Minibinder mutations against a fructose phosphotransferase

An arginine at the very end of the target's chain marked one edge of the binding site, which also took in basic helical residues and a nonpolar patch spanning helices and strands. The target was bacterial protein-N(pi)-phosphohistidine--D-fructose phosphotransferase, possibly a single domain of it. All structures, and all verdicts on whether binding rose, fell or held, were computed rather than measured.

Target sequence: MTKKLIAVCACPMGLAHTFMAAQALEEAAVEAGYEVKIETQGADGIQNRLTAQDIAEATLIIHSVAVTPEDNERFESRDVYEITLQDAIKMLRALSKKLKR

Starting binder: SRKRKEEIIRKVKEKIIEVAKELVEEGKMDEKDAEEAVDEIDFDEYVDEDDEDLEEPIEDLSDYLFVLAFQIELEKHA

Predicted starting complex, target first:
Amino acid sequence: MTKKLIAVCACPMGLAHTFMAAQALEEAAVEAGYEVKIETQGADGIQNRLTAQDIAEATLIIHSVAVTPEDNERFESRDVYEITLQDAIKMLRALSKKLKR
Amino acid sequence: SRKRKEEIIRKVKEKIIEVAKELVEEGKMDEKDAEEAVDEIDFDEYVDEDDEDLEEPIEDLSDYLFVLAFQIELEKHA
């Protein structure tokens, strides 16, 4: 059974930080073998909205948000992993450079 | 010179240990994982003796630790 990662990326200031965070999470999760669905909430409203089934089926739920996301009560019964937008963007930079230990 | 590179590595490692401690305090890594992560870094490959400031290697390695912390979280649900 394939693992499912869902996330909400939310930024009131604009689309770029939201999309960069979503890209970083998707790249890392796909590399780790997850199926991925990421909702964004930004200046263009809610995109790729997570359903109740998505939330129920998810192995891991991530919030990468600068504000409390809209309809946050959807996640009330689930544990969420929080990554700031800045930290997600830092991950994107590291993934882009293909850093190795 | 080799002494210069070793001094730069020492300074970078000290800062990276601080970043790792912050991750542990935030619950993003346990202490054992953070210690192993820092010990496994080949600082020699990230640092050049000609570097005039330490901001870039510190930023690159800090970003790496954030990726590693997230990858560890992803593996908990395997």
């Amino acid at each position: 059974m394939t693992k499912k990662l869902i996330a909400v990326c939310a930024c009131p200031m604009g689309l770029a930080h939201t999309f960069m965070a979503a890209q970083a999470l998707e790249e890392a999760a796909v590399e780790a073998g997850y199926e991925v669905k990421i909702e964004t909430q930004g200046a263009d409203g809610i995109q790729n909205r997570l359903t109740a089934q998505d939330i129920a089926e998810a192995t891991l739920i991530i919030h990468s948000v600068a504000v409390t996301p809209e309809d946050n009560e959807r996640f009330e019964s689930r544990d969420v992993y929080e990554i700031t937008l800045q930290d997600a963007i830092k991950m994107l930079r590291a993934l882009s450079k293909k850093l190795k230990r | 010179s080799r002494k210069r590179k070793e001094e730069i590595i020492r300074k970078v490692k000290e800062k990276i240990i601080e970043v790792a401690k912050e991750l542990v305090e935030e619950g993003k890594m346990d202490e054992k994982d953070a210690e192993e992560a820092v010990d496994e870094i080949d600082f020699d490959e990230y640092v050049d003796e000609d570097d005039e400031d330490l901001e870039e290697p510190i930023e690159d390695l800090s970003d790496y630790l954030f990726v590693l912390a997230f990858q560890i979280e992803l593996e908990k649900h395997a």

The 78-residue binder made most of its contacts through its third helix. Each step mutated the baseline, meaning the best design so far, and was compared with it.

1. D42Q changed a binder loop aspartate that only grazed target Arg101. Upon this mutation, the complex was predicted to form about as readily, and the baseline stood. Gln42 had no lasting contact, suggesting that the charge here contributed little.

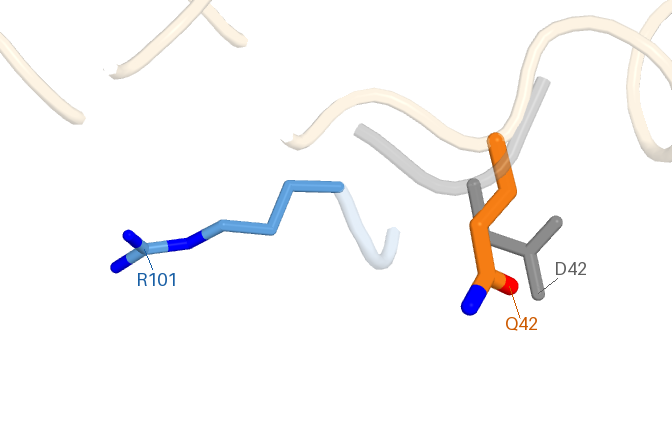
D42Q beside target Arg101, with the old side chain in gray, the new one in orange and target residues in blue. Here and below, any dashes link polar atoms that lie close in one sampled model; the text goes by what most predictions agree on, which may be fewer bonds.

2. E26K reversed the charge of a helix 1 residue with no stable target contact. What it produced was far tighter predicted binding, and it entered the baseline. Lys26 lightly touched target Asp87, binder Ser62 and Asp63 gained a hydrogen bond and a salt bridge to target Lys90, and Asp63 packed against target Arg93. Turning repulsion from Asp87 into attraction may have seated the binder better.

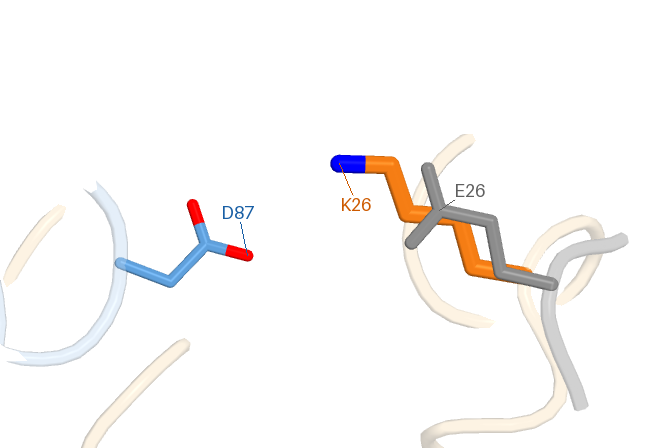
E26K and target Asp87.

3. E40Q neutralized a helix 2 glutamate that lay against target Arg101 and formed a salt bridge with it. Bearing this substitution, the binder was predicted to bind far less strongly, and it was dropped. Gln40 held no contact, and the binder's Ser62 and Asp63 lost their bonds to target Lys90. The charge probably anchored this edge of the interface.

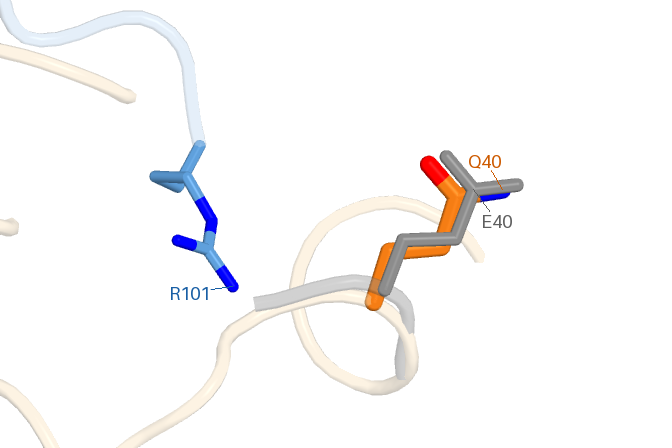
E40Q and target Arg101.

4. K28H/L74F changed a loop lysine hydrogen-bonded to the backbone of target Glu82, and a helix 3 leucine that packed against target Ala28, Ala32 and Tyr34, with a backbone hydrogen bond to the last. The predictions made the pair a heavy loser for binding, and it was discarded. No reliable bound arrangement emerged, and this step could not apportion the blame.

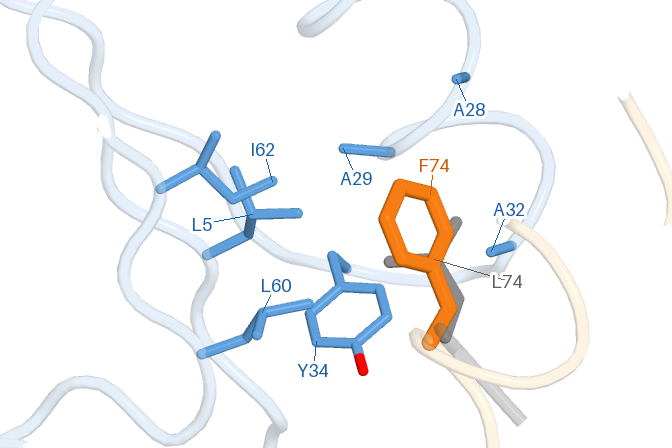
L74F with nearby target residues, including Ala28, Ala32 and Tyr34.

5. Y46K replaced a loop tyrosine hydrogen-bonded to the backbone of target Lys100. With it in place, predicted binding fell sharply, so Tyr46 stayed. Lys46 found no steady partner, and binder contacts with target Leu99 and Lys90 were lost. Besides removing the tyrosine's bond, the mutation probably put an unwelcome positive charge near the target's basic tail.

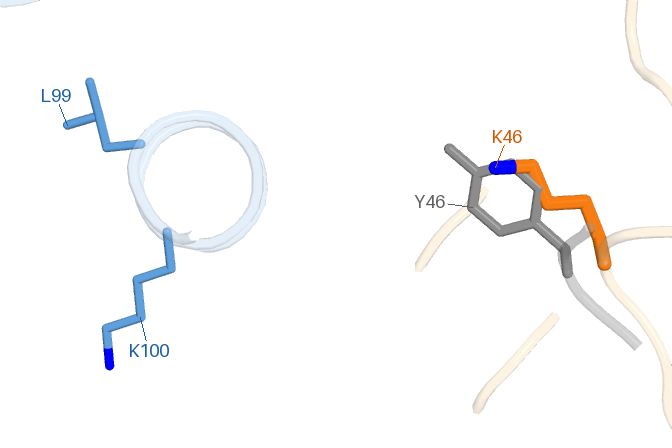
Y46K with target Leu99 and Lys100.

6. Y64E altered a helix 3 tyrosine that rested on target Leu99, Lys100 and Arg101. Upon this mutation, the modelled complex formed far less readily, and the baseline was unchanged. The binder could not be placed with confidence. Despite the nearby positive charges, this spot probably needed nonpolar surface against the leucine and the long stems of the basic side chains.

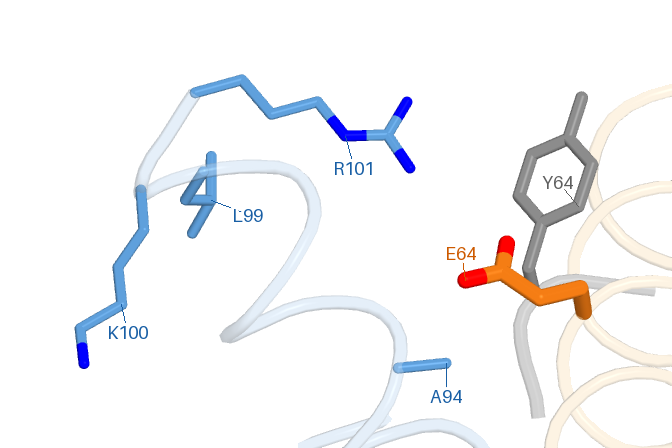
Y64E with target Ala94, Leu99, Lys100 and Arg101.

7. K28L/E73W replaced the lysine bonded to the backbone of target Glu82 and a helix 3 glutamate lying against target Tyr81. The pair produced far weaker predicted binding and was set aside. No dependable model of the complex resulted. Leucine's side chain cannot hydrogen-bond and tryptophan adds much bulk, so either could have been responsible.

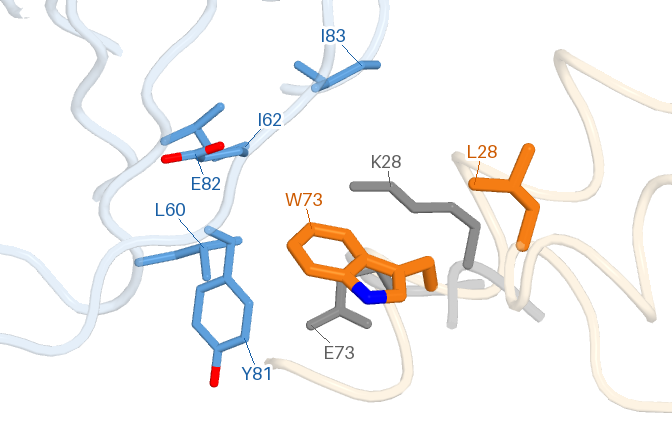
K28L/E73W with nearby target residues, including Tyr81 and Glu82.

8. L74F, now alone, changed the leucine against target Ala28, Ala32 and Tyr34. Bearing it, the binder was expected to bind far less strongly, and Leu74 was retained. Again the binding position was uncertain. This mutation was enough to account for step 4, probably because a rigid ring did not fit where leucine did.

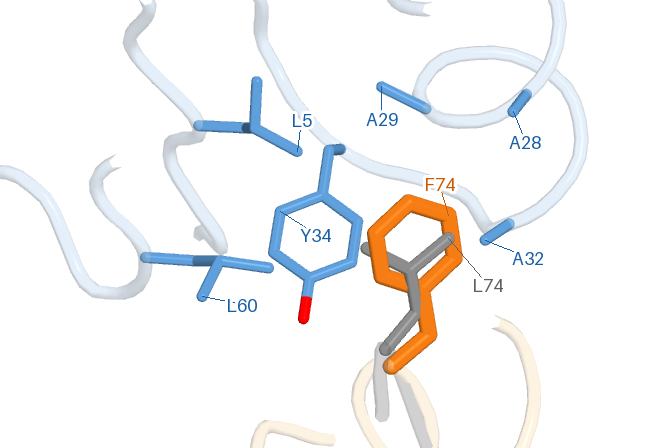
L74F among target residues including Ala28, Ala32 and Tyr34.

9. D60E lengthened a helix 3 aspartate that formed a salt bridge with target Lys97 and touched target Leu99. It was a heavy loser for predicted binding and was not kept. No trustworthy placement was found. Since the charge was unchanged, the extra methylene may have misplaced the carboxylate or crowded its neighbors.

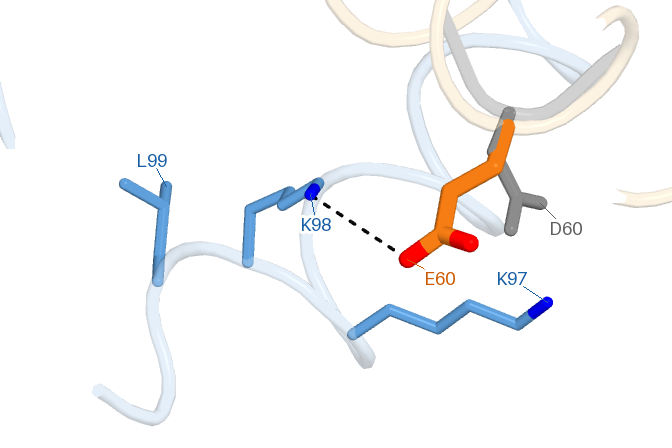
D60E with target Lys97, Lys98 and Leu99.

10. I41Q made polar a loop isoleucine that just brushed target Arg101. With it in place, predicted binding fell, and Ile41 stayed. Gln41 had no stable contact. The binder gained packing on target Ala29, Ala94 and Lys97 but lost its contact with Leu99 and two bonds to Lys90. The isoleucine may have helped by supporting the binder's own fold.

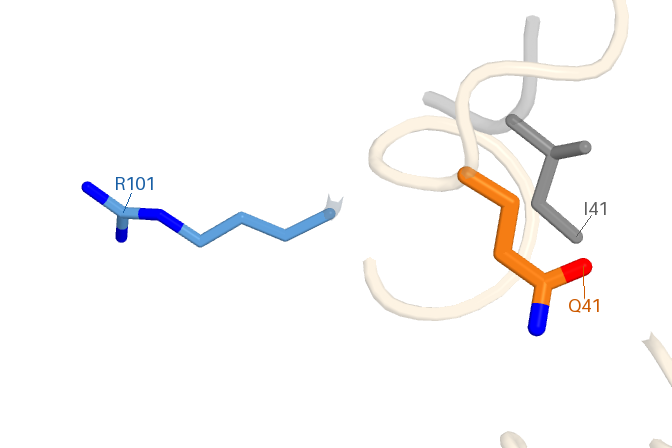
I41Q and target Arg101.

11. K13R/A78Q changed a helix 1 lysine with no lasting target contact and the terminal alanine, which grazed target Lys3. Upon these mutations, the complex was predicted to form more readily, and both joined the baseline. Arg13 made no steady contact and Gln78 still only grazed Lys3, so the contacts neither explained the gain nor showed which mutation supplied it.

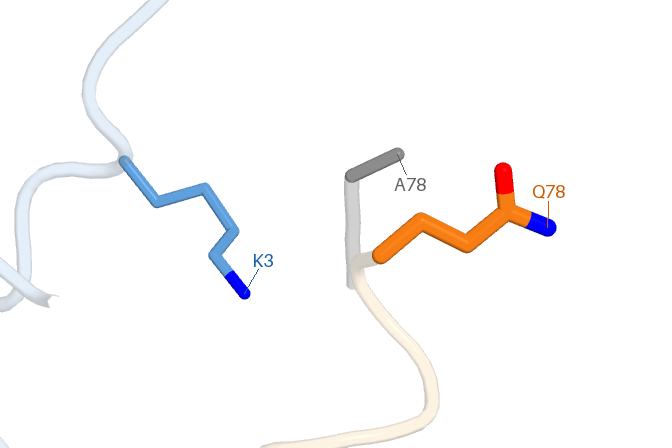
A78Q and target Lys3.

12. F66Y added a hydroxyl to a helix 3 ring packed against target Asp87 and Lys90. It produced tighter predicted binding and was carried forward. Tyr66 kept both contacts, and binder Val67 gained packing on target Ala94. A ring with a polar tip plausibly suited these charged neighbors, although no new hydrogen bond appeared.

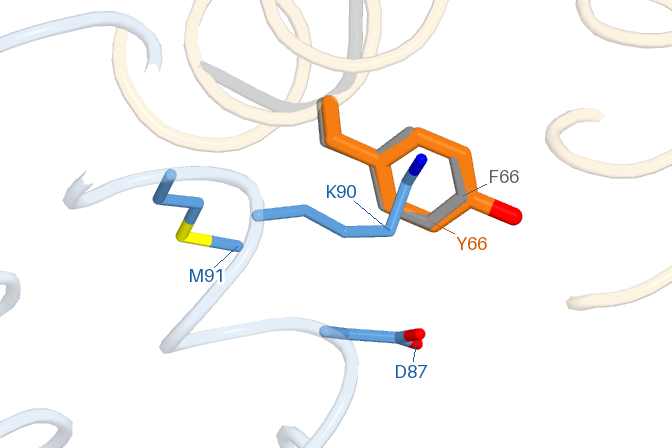
F66Y with target Asp87, Lys90 and Met91.

13. Y46M returned to the tyrosine bonded to the backbone of target Lys100. Bearing methionine there, the binder was predicted to bind far less strongly, and the baseline held. Met46 only skimmed target Lys100 and Arg101. As a neutral replacement fared poorly too, the common cause with step 5 was more likely the missing ring and hydroxyl than charge.

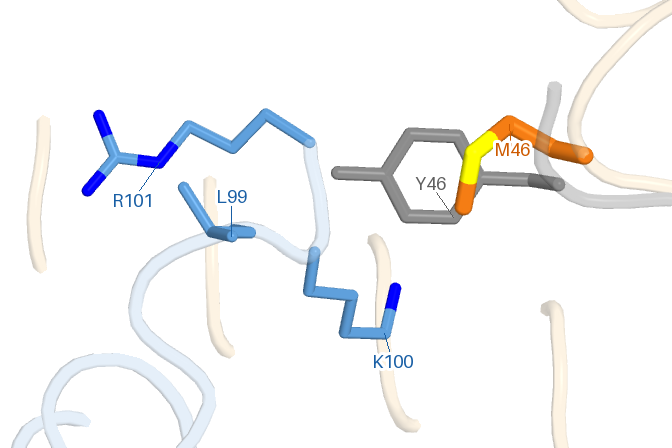
Y46M with target Leu99, Lys100 and Arg101.

14. A69L enlarged a helix 3 alanine that had no stable target contact. The modelling marked it a heavy loser for binding, so Ala69 stayed. Leu69 scarcely reached target Tyr81. Binder Lys28 left the backbone of target Glu82 and paired with target Asp87 in place of binder Lys26, while binder Glu59 lost its salt bridge to target Arg93. The added bulk apparently shifted the interface, and new contacts with target Lys90 and Lys97 did not compensate.

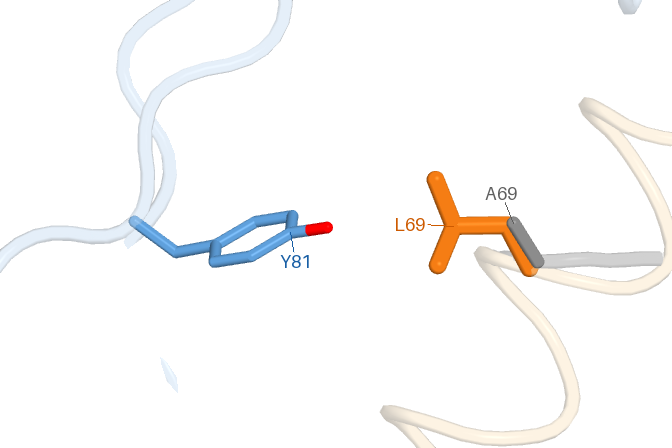
A69L and target Tyr81.

15. V67L extended a helix 3 valine nestled against target Met91, Ala94 and Leu95. With it in place, predicted binding stayed about level, and the baseline kept valine. Leu67 touched the same residues, though the binder's Ser62 and Asp63 lost their bonds to target Lys90. The patch seemed to accept either aliphatic side chain.

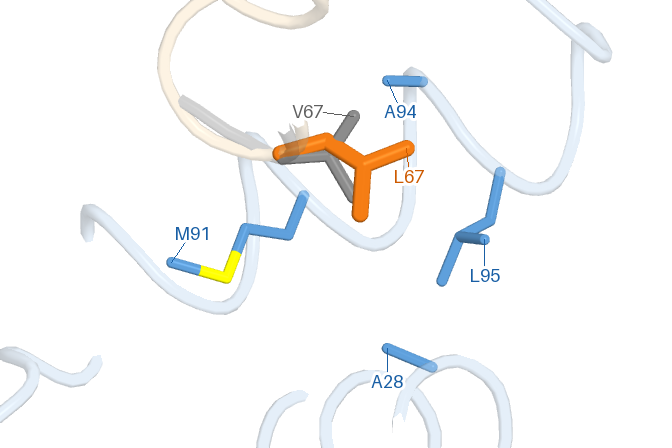
V67L with target Ala28, Met91, Ala94 and Leu95.

16. E59A/F70R replaced two helix 3 residues, a glutamate paired with target Arg93 and a phenylalanine set among target Leu25, Ala28, Ile62, Ile83 and Met91. Upon these mutations, the modelled complex formed far less readily, and both were dropped. No credible bound structure emerged. Burying a charge in that nonpolar pocket was a likely cost, but its effect could not be separated from removing the salt bridge.

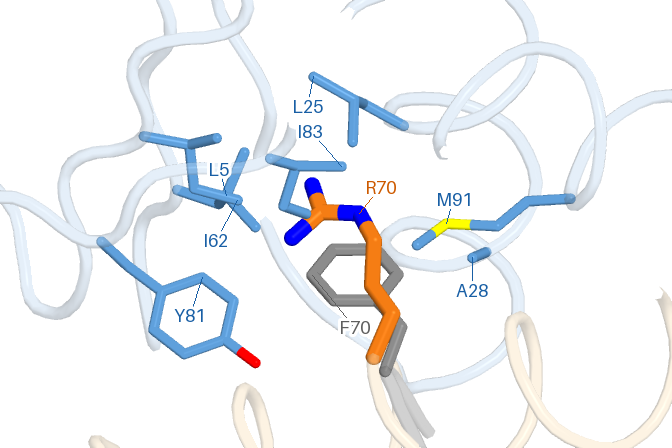
F70R, laid onto the earlier design's pose, with target residues including Leu25, Ile62, Ile83 and Met91.

17. Y64L/E73W changed the tyrosine on target Leu99, Lys100 and Arg101, and the glutamate on target Tyr81. Together they produced far weaker predicted binding and were not adopted. Leu64 kept Leu99 and Lys100, while Trp73 touched target Leu60 as well as Tyr81. Binder Lys28 again left the target's Glu82 backbone and took over Asp87 from binder Lys26. The resemblance to step 14 suggested crowding near Tyr81.

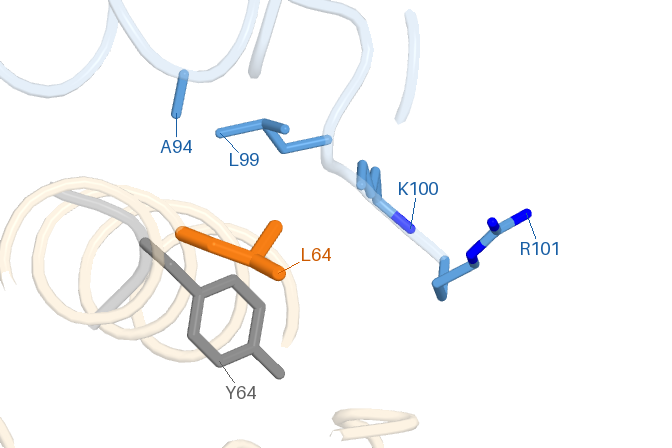
Y64L with target Ala94, Leu99, Lys100 and Arg101.

18. Y64L alone replaced the same tyrosine on the target's tail. Bearing it, the binder was predicted to bind with about unchanged strength, and the baseline stood. Leu64 packed on target Leu99 and Lys100 but not Arg101, and binder Val67 lost touch with target Ala94. Nonpolar bulk seemed sufficient here, which pointed to E73W, alone or in combination, as the cause of the loss in step 17.

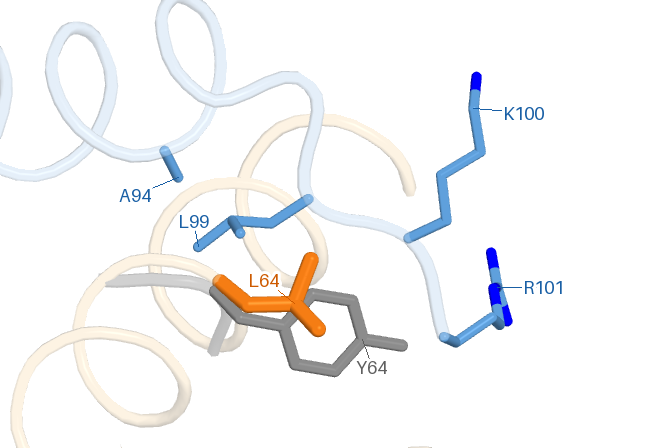
Y64L beside target Ala94, Leu99, Lys100 and Arg101.

The best design was the baseline from step 12, carrying K13R/E26K/F66Y/A78Q. Its predicted binding was far better than the starting binder's, and its interface was modelled with confidence. In that model, binder Lys26 formed a salt bridge with target Asp87, and binder Gln78 made hydrogen bonds with target Lys3 and Ala32.

Final binder: SRKRKEEIIRKVREKIIEVAKELVEKGKMDEKDAEEAVDEIDFDEYVDEDDEDLEEPIEDLSDYLYVLAFQIELEKHQ

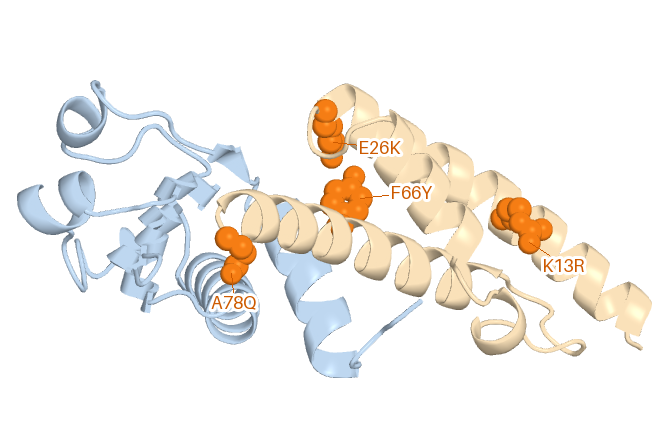
The whole final complex, with the target in pale blue, the binder in pale orange and side chains that differ from the start as orange spheres.

The predictions favored a nonpolar face on binder helix 3: Phe70 in the central pocket, leucine rather than phenylalanine at 74, valine or leucine at 67, and tyrosine or leucine at 64. Around it they favored complementary charges, with binder Lys26 facing target Asp87, Glu40 facing Arg101 and the short Asp60 facing Lys97. Binder Glu59 and Asp63 paired with target Arg93, and Asp63 also with Lys90, though neither was mutated alone. Tyrosine was preferred at binder position 46, for its bond to the target backbone, and at 66, beside charged neighbors. The changes to avoid were added bulk at binder positions 69, 74 and probably 73, a longer acid at 60, loss of charge at 40, glutamate at 64 and glutamine in place of Ile41.